# Designing a minibinder for a bacterial Pleckstrin homology domain

The target is a bacterial Pleckstrin homology domain-containing protein from Bacillaceae.

Target sequence: MLSDHSIGYIEVKREIDFYYQMQHIEMQFELQLNLGGITSARHQFDLEHVIDVSHKPFSFGGGILYLHTNQGVFPYNIQVDPTYFIHAFKSLKSKK

Starting binder: SLRRLKRRARRLFEDVLREVAAGRTDPAVLRKLFRLISAMERTAKGRISEREFALMALDLARAFAGTNPRRFREVFEGFMRAIDAAQ

Here is the predicted structure of the unmutated complex.
């Protein structure tokens, strides 16, 4: 399926290995954006229900991307500059 | 100095905590959270790894999004303990 735009994010899972040591496992996912809305690994939001997308950058790159929705605020750990994704979101919102 | 950085981070934390406790997550409150995270990042620089800070910041962001003031405080206090341990 062709998506208009996407941005990668990670989730970190804490696991105890067979040596009884705490490990942090990174899993890669994507937010996908099109006229139907935004889809993550865990949620699907209709475009009309996403009020805004905002970014708290870290000085070392990436940061936290927040989706402001009618269901609340959803944070995502991103590793790249989200400017293109945020611009694409605002562009699609203006077409509706 | 570190003492001044910690005082600012705590002042911002208390401000955001009041909003979380009131169940508010509107854009103005989110901007306060962003200021807190920036203050925490400045405090962590050279003391906590970038990866460890990112994980703590994400835990804090999730507690904020869930309007969970007890968890929000717990994460912030854990951050402050990590800062103290790094000295």
């Amino acid at each position: 399926m062709l998506s208009d735009h996407s941005i990668g994010y990670i989730e970190v899972k804490r696991e105890i290995d067979f040596y009884y040591q705490m490990q942090h496992i990174e899993m890669q996912f994507e937010l996908q954006l099109n006229l139907g809305g935004i889809t993550s690994a865990r949620h699907q939001f209709d475009l009309e229900h996403v009020i805004d997308v905002s970014h708290k950058p870290f000085s070392f790159g990436g940061g936290i991307l927040y989706l402001h929705t009618n269901q609340g605020v959803f944070p995502y750990n991103i590793q790249v500059d989200p400017t293109y994704f945020i611009h694409a979101f605002k562009s699609l919102k203006s077409k509706k | 100095s570190l003492r001044r950085l910690k005082r600012r981070a705590r002042r911002l934390f208390e401000d955001v905590l009041r909003e979380v406790a009131a169940g508010r997550t509107d854009p103005a409150v989110l901007r306060k959270l962003f200021r807190l995270i920036s203050a925490m990042e400045r405090t962590a620089k050279g003391r906590i790894s970038e990866r460890e800070f990112a994980l703590m910041a994400l835990d804090l962001a999730r507690a904020f999004a869930g309007t969970n003031p007890r968890r929000f405080r717990e994460v912030f206090e854990g951050f402050m303990r990590a800062i103290d341990a790094a000295q």

Every structure and outcome here is a computed prediction, with no assay behind it.

## Round 1: T25V and R51K

What is the predicted effect of T25V with R51K on binding? Decline, and a large one, so the starting design remains the running best.

Binder Arg51, on helix 3, hydrogen-bonds to target His24 and forms a salt bridge with target Glu26, while the binder's loop residue Thr25 only grazes target Val73. The variant cannot be placed reliably on the target. Lysine keeps the charge but may miss arginine's reach and hydrogen-bonding geometry, though T25V could also contribute.

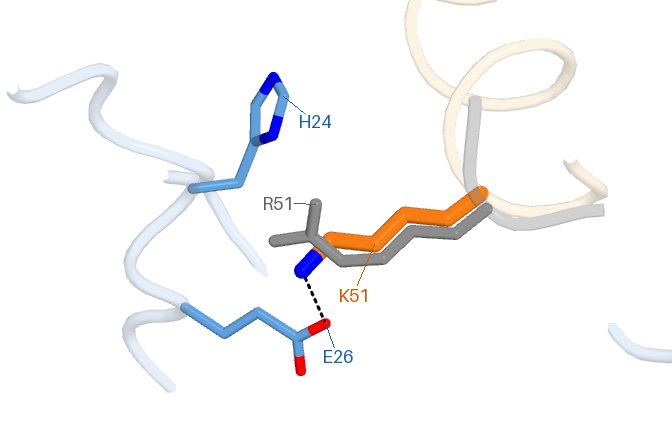
R51K beside target His24 and Glu26, with the old side chain in gray, the new one in orange and target residues in blue. Throughout, dashed lines are the polar contacts of just the one model drawn; the discussion ignores those that don't recur across predictions.

## Round 2: L30Q and F34L

Can I order L30Q with F34L without worrying about losing binding? No, predicted binding drops sharply, and the pair is discarded.

On binder helix 2, Leu30 rests against target Tyr66 and His68, and Phe34 against target His55, Lys56 and Tyr66. In the variant the binder shifts: its Gln30 hydrogen-bonds to target His68 and the Thr69 backbone, and its Leu34 meets target Tyr66 and His68. Binder Glu41 gains a salt bridge with target Lys56 but loses its hydrogen bonds to target Ser59. The new contacts apparently do not make up for the old.

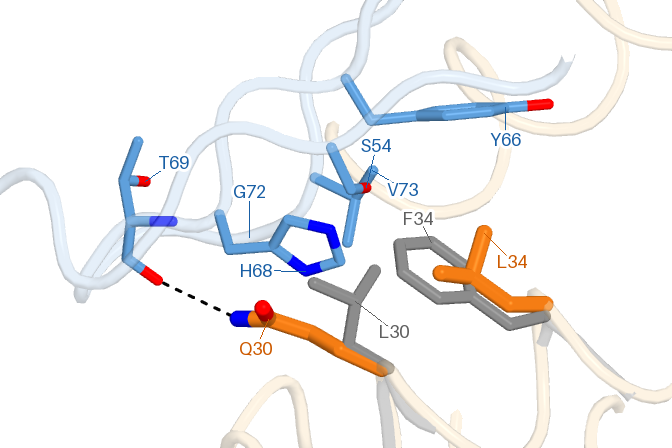
L30Q and F34L near target Tyr66, His68 and Thr69, with the old binder laid onto the new pose.

## Round 3: A54K

Is predicted binding preserved, improved or reduced after A54K? Preserved, and the running best stays as it is.

Binder Ala54 lies against target Phe58, and lysine does the same, presumably through its hydrocarbon stem. Binder Leu58 gains contact with target Ile64 while binder Ala61 loses target Pro75. The position seems to have room for a longer side chain.

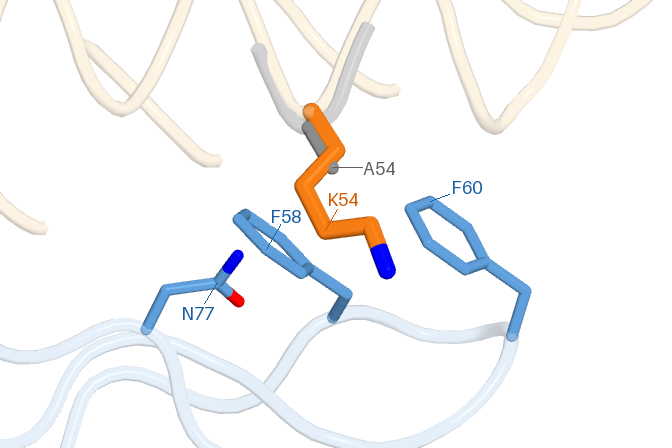
A54K with target Phe58, Phe60 and Asn77.

## Round 4: E50W

What effect is E50W expected to have on binding? None to speak of, so it is not kept.

Binder Glu50 leans on target Phe60, as does the tryptophan that replaces it. The large ring finds no additional partner, which may be why it brings no gain.

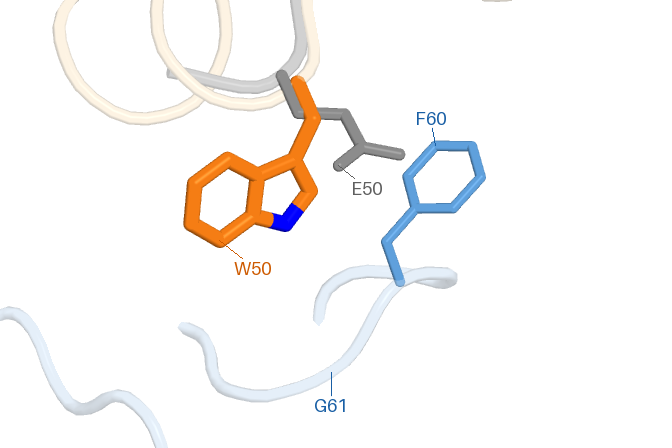
E50W with target Phe60 and Gly61.

## Round 5: E41R and R51E

Can I make E41R and R51E without sacrificing binding? No, binding is predicted to fall steeply, and neither change is kept.

Binder Glu41 lies against target Phe58 and hydrogen-bonds to both the side chain and backbone of target Ser59. Binder Arg51 pairs with target Glu26. With both charges reversed, no dependable bound arrangement emerges. Plausibly, arginine cannot replace Glu41 as a hydrogen-bond acceptor and the new glutamate repels target Glu26, but the two effects are not separated.

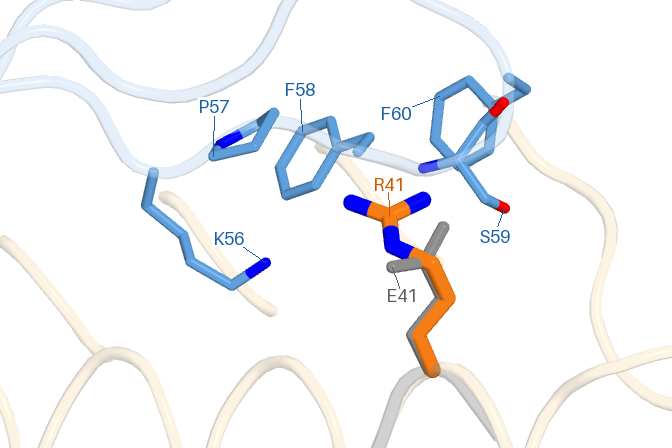
E41R near target Lys56, Phe58 and Ser59, with the variant laid onto the earlier design's pose.

## Round 6: I37L

Does I37L preserve, improve or reduce modelled binding? It preserves it, leaving the running best unchanged.

Isoleucine and leucine at binder position 37 both sit against target Lys56. They are equal in size, and either seems to suit the nonpolar part of that lysine.

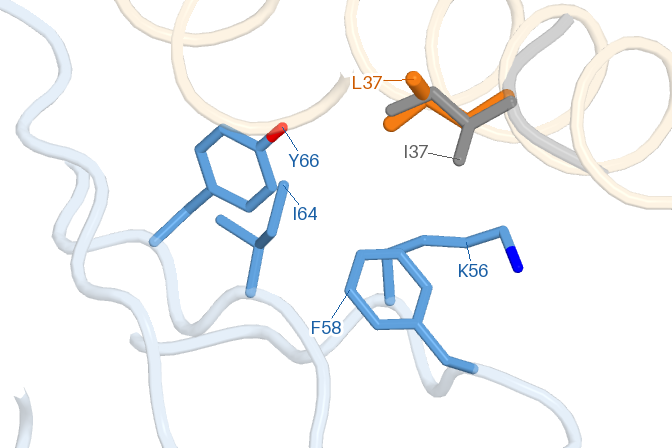
I37L with target Lys56, Phe58, Ile64 and Tyr66.

## Round 7: E41G

Which word describes predicted binding after E41G? Decline, by a wide margin, so the binder keeps Glu41.

Glycine has no lasting contact with the target, giving up the packing against target Phe58 and the hydrogen bonds to target Ser59. Binder Phe34 also loses target His55. This lone change suggests that the glutamate's contacts matter, although glycine may also loosen the helix.

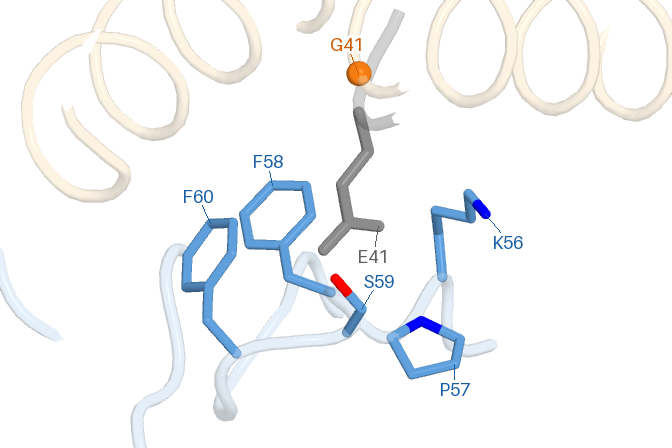
E41G beside the target stretch from Lys56 to Phe60.

## Round 8: L58V

Can I order L58V and expect to keep binding? Yes, binding is predicted to improve, and this variant becomes the running best.

Binder Leu58 contacts target Asn77. Valine keeps that contact and adds target Ile64, while binder Ala54 now reaches target Phe60. The shorter side chain may help helix 3 settle against the target in this particular sequence.

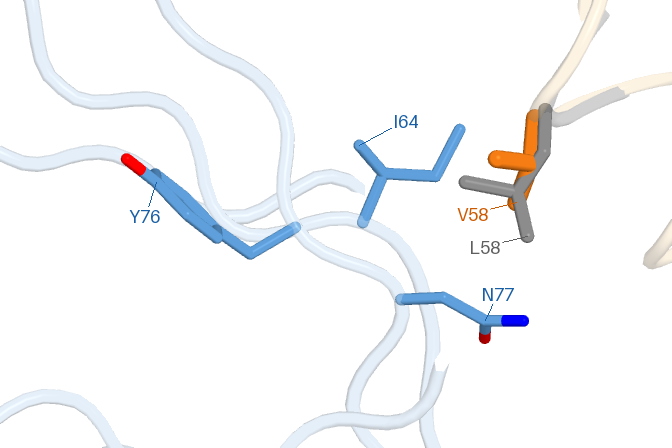
L58V with target Ile64, Tyr76 and Asn77.

## Round 9: D15R and L55R

Is computed binding preserved, improved or reduced by D15R with L55R? Greatly reduced, so the L58V design stands.

Binder Asp15, on helix 1, has no stable target partner, whereas binder Leu55 covers target Val12. The variant yields no trustworthy complex. Replacing a hydrophobic contact with a positive charge near target Arg14 is a plausible cause, though D15R cannot be cleared.

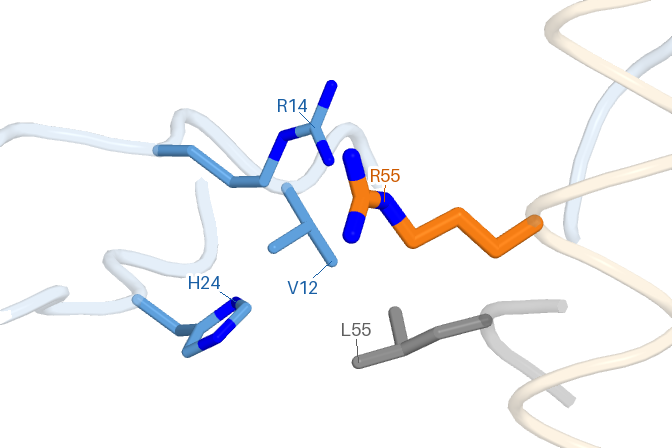
L55R with target Val12, Arg14 and His24.

## Round 10: E41V and A57W

In brief, what do E41V and A57W mean for predicted binding? A large decline, and both are dropped.

In the running best, binder Glu41 hydrogen-bonds to target Ser59, and binder Ala57 sits against target Phe58. The variant's position on the target is uncertain. Valine's side chain cannot make those bonds, and tryptophan may crowd the target's ring, so either could be responsible.

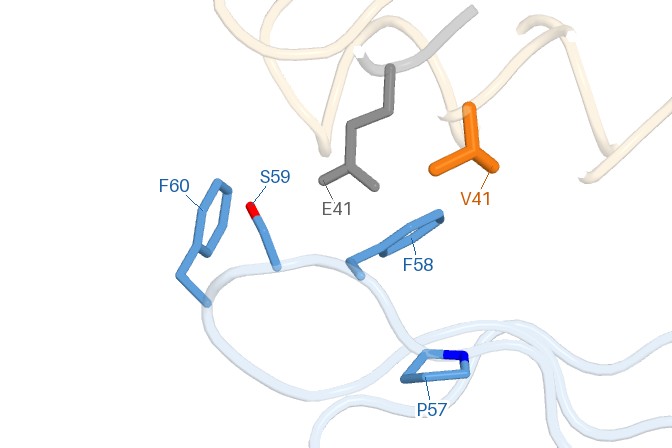
E41V with target Pro57, Phe58, Ser59 and Phe60.

## Round 11: I37L

Can I add I37L to the L58V design without losing binding? Yes, predicted binding holds steady, though the change is not carried forward.

As in round 6, either side chain at binder position 37 contacts target Lys56. The difference in branching again appears unimportant.

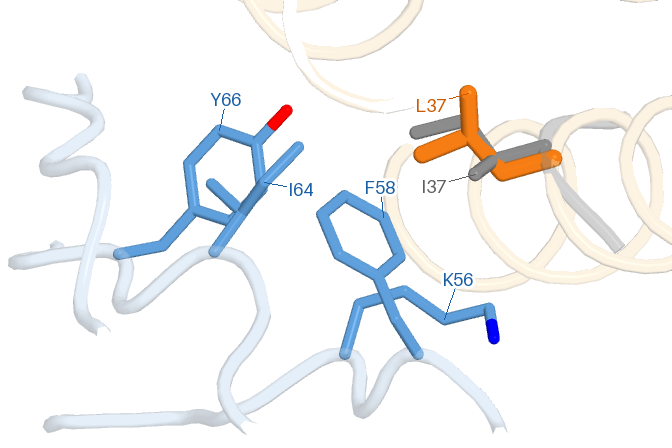
I37L among target Lys56, Phe58, Ile64 and Tyr66.

## Round 12: E50I

Is binding expected to be preserved, improved or reduced with E50I? Strongly reduced, so binder Glu50 stays.

Isoleucine touches target Phe60 just as glutamate does, and the contacts do not explain the loss. Tryptophan is tolerated here in the starting design, so losing the charge is not an obvious explanation either.

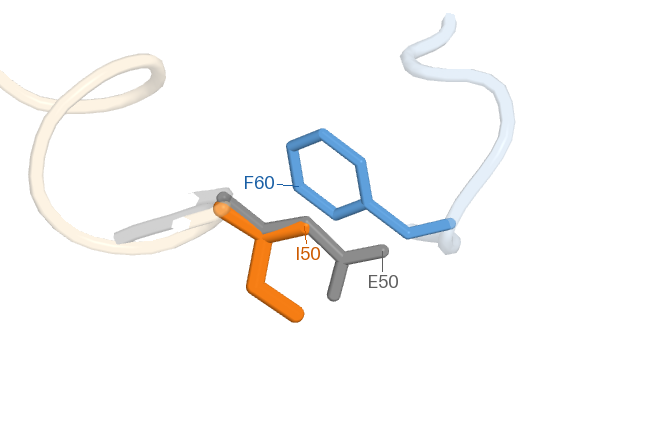
E50I with target Phe60.

## Round 13: A61F and R62M

What is the modelled consequence of A61F with R62M for binding? Decline. The running best is unchanged.

Binder Ala61 fits against target Ile64, Tyr66 and Pro75, and phenylalanine adds target Val73. Binder Arg62 only brushes target Ile10, Glu11 and Pro75, whereas methionine rests on that proline. Meanwhile binder Leu33, Phe34 and Ile37 lose target Tyr66, His55 and Lys56, respectively. Extra bulk on helix 3 may prop helix 2 away, though neither change is tested alone.

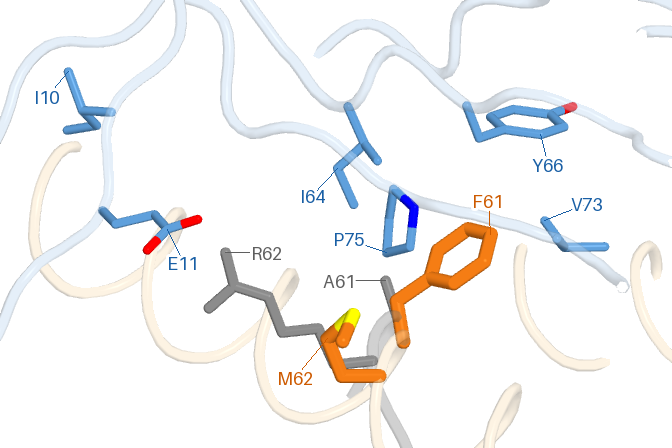
A61F and R62M with target Ile10, Glu11, Ile64, Tyr66, Val73 and Pro75.

## Round 14: F34N and A54K

Can I order F34N with A54K without putting binding at risk? Yes, predicted binding improves greatly, and both changes join L58V in the running best.

Binder Asn34 gives up phenylalanine's contact with target His55, keeps target Lys56 and Tyr66, and adds a hydrogen bond to that tyrosine. Binder Lys54 retains alanine's contacts with target Phe58 and Phe60 and adds hydrogen bonds to target Asn77 and the Ile78 backbone. Binder Ala61 loses target Tyr66.

Both new residues combine packing with polar bonds, which may explain the gain. A54K alone is neutral in round 3, but that design lacks Val58, so neither change can take sole credit.

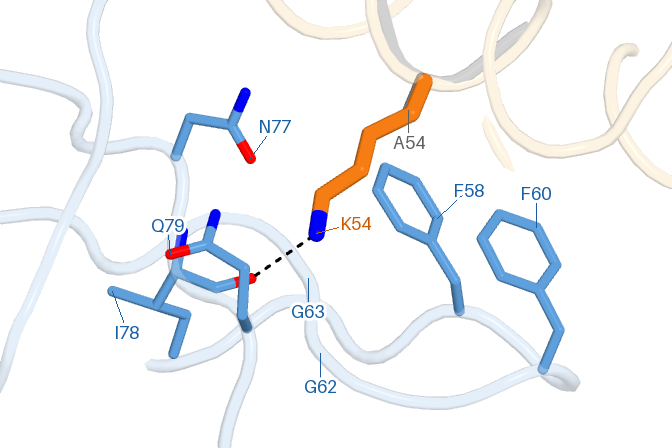
A54K with target Phe58, Phe60, Asn77 and Ile78.

## Round 15: I37Y and A61L

Do I37Y and A61L preserve, improve or reduce predicted binding? They reduce it severely and are set aside.

Binder Ile37 contacts target Lys56, but tyrosine lies against target Phe58 and Ile64 instead. Binder Leu61 keeps alanine's contact with target Pro75 and adds target Ile64. Binder Leu30 loses target His68, and binder Asn34 stops packing against target Tyr66. As in round 13, larger side chains seem to gain local contacts at the expense of others along helix 2.

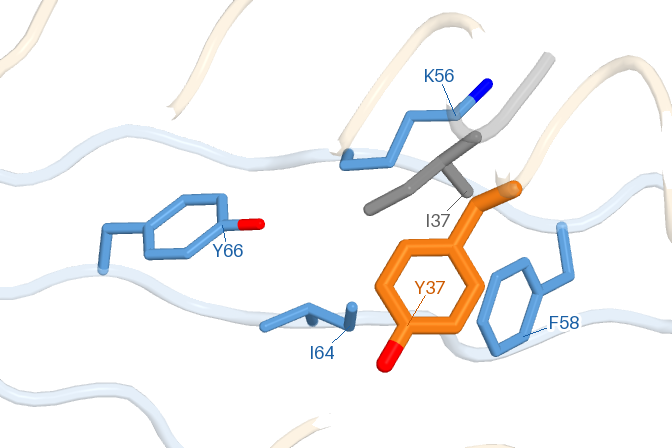
I37Y with target Lys56, Phe58, Ile64 and Tyr66.

## Round 16: E41I and A65I

What, briefly, is the computed effect of E41I with A65I on binding? A steep decline, so neither is kept.

Binder Ile41 touches target Phe58 and Phe60 but lacks glutamate's hydrogen bonds to target Ser59. Binder Ile65 extends alanine's contact with target Pro75 to Tyr66 and Val73. Binder Ile37 gains target Phe58, yet binder Leu30, Asn34 and Phe53 lose their packing against target His68, Tyr66 and Phe58, respectively. Lost hydrogen bonds, crowding or both could be responsible.

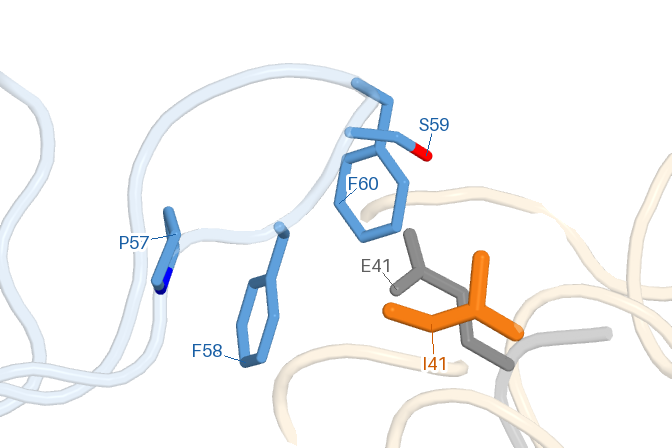
E41I with target Pro57, Phe58, Ser59 and Phe60.

## Round 17: V58L

Can I return to leucine with V58L and still keep binding? Yes, binding is expected to hold steady, and the running best retains valine.

Binder Val58 contacts target Ile64 and Asn77. Leucine now reaches both, along with target Phe58. Valine's advantage in round 8 therefore seems to depend on the surrounding sequence.

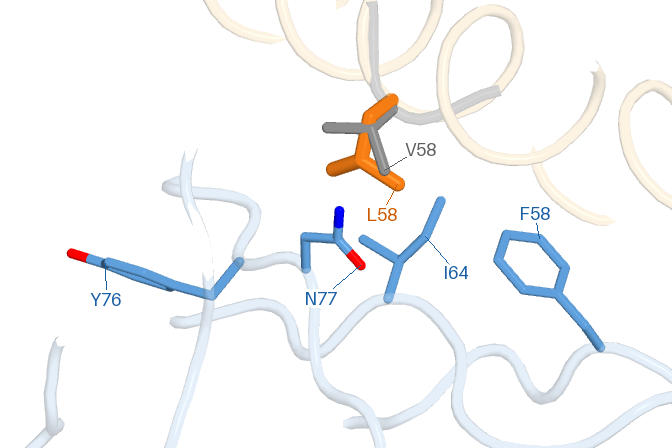
V58L with target Phe58, Ile64, Tyr76 and Asn77.

## The best design

The best design overall comes from round 14. It carries F34N, A54K and L58V, has a confidently modelled interface, and is predicted to bind far better than the start.

Final binder: SLRRLKRRARRLFEDVLREVAAGRTDPAVLRKLNRLISAMERTAKGRISEREFKLMAVDLARAFAGTNPRRFREVFEGFMRAIDAAQ

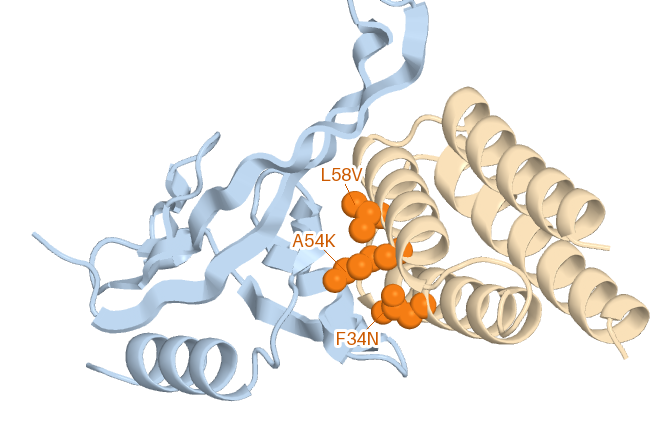
The final complex, with the target in pale blue, the binder in pale orange and the F34N, A54K and L58V side chains as orange spheres.

## What this target wants from a binder

The predictions favor two helices lying across the target's strands, held by close packing and well-placed polar groups. On binder helix 2, they favor Leu30 against target Tyr66 and His68, isoleucine or leucine at 37 and a hydrogen-bonding Ser38 beside target Lys56, and Glu41 bonded to target Ser59. Every variant that replaces this glutamate fares far worse.

On binder helix 3, the favored design pairs Arg51 with target Glu26 and Asp59 with target Arg14. Its Phe53 and Ala57 lie against target Phe58, and its Leu55 covers target Val12. The largest predicted gain comes from binder Asn34 and Lys54 together, which hydrogen-bond to target Tyr66, Asn77 and the Ile78 backbone. With those in place, either valine or leucine serves at binder position 58.

The predictions argue against isoleucine at binder position 50. Variants that replace binder Leu30, Arg51 or Leu55, or enlarge Ile37, Ala57, Ala61 or Ala65, also fare poorly, although that evidence comes from paired changes. Avoid adding bulk merely to touch more of the target, since a contact gained in one place can cost others elsewhere.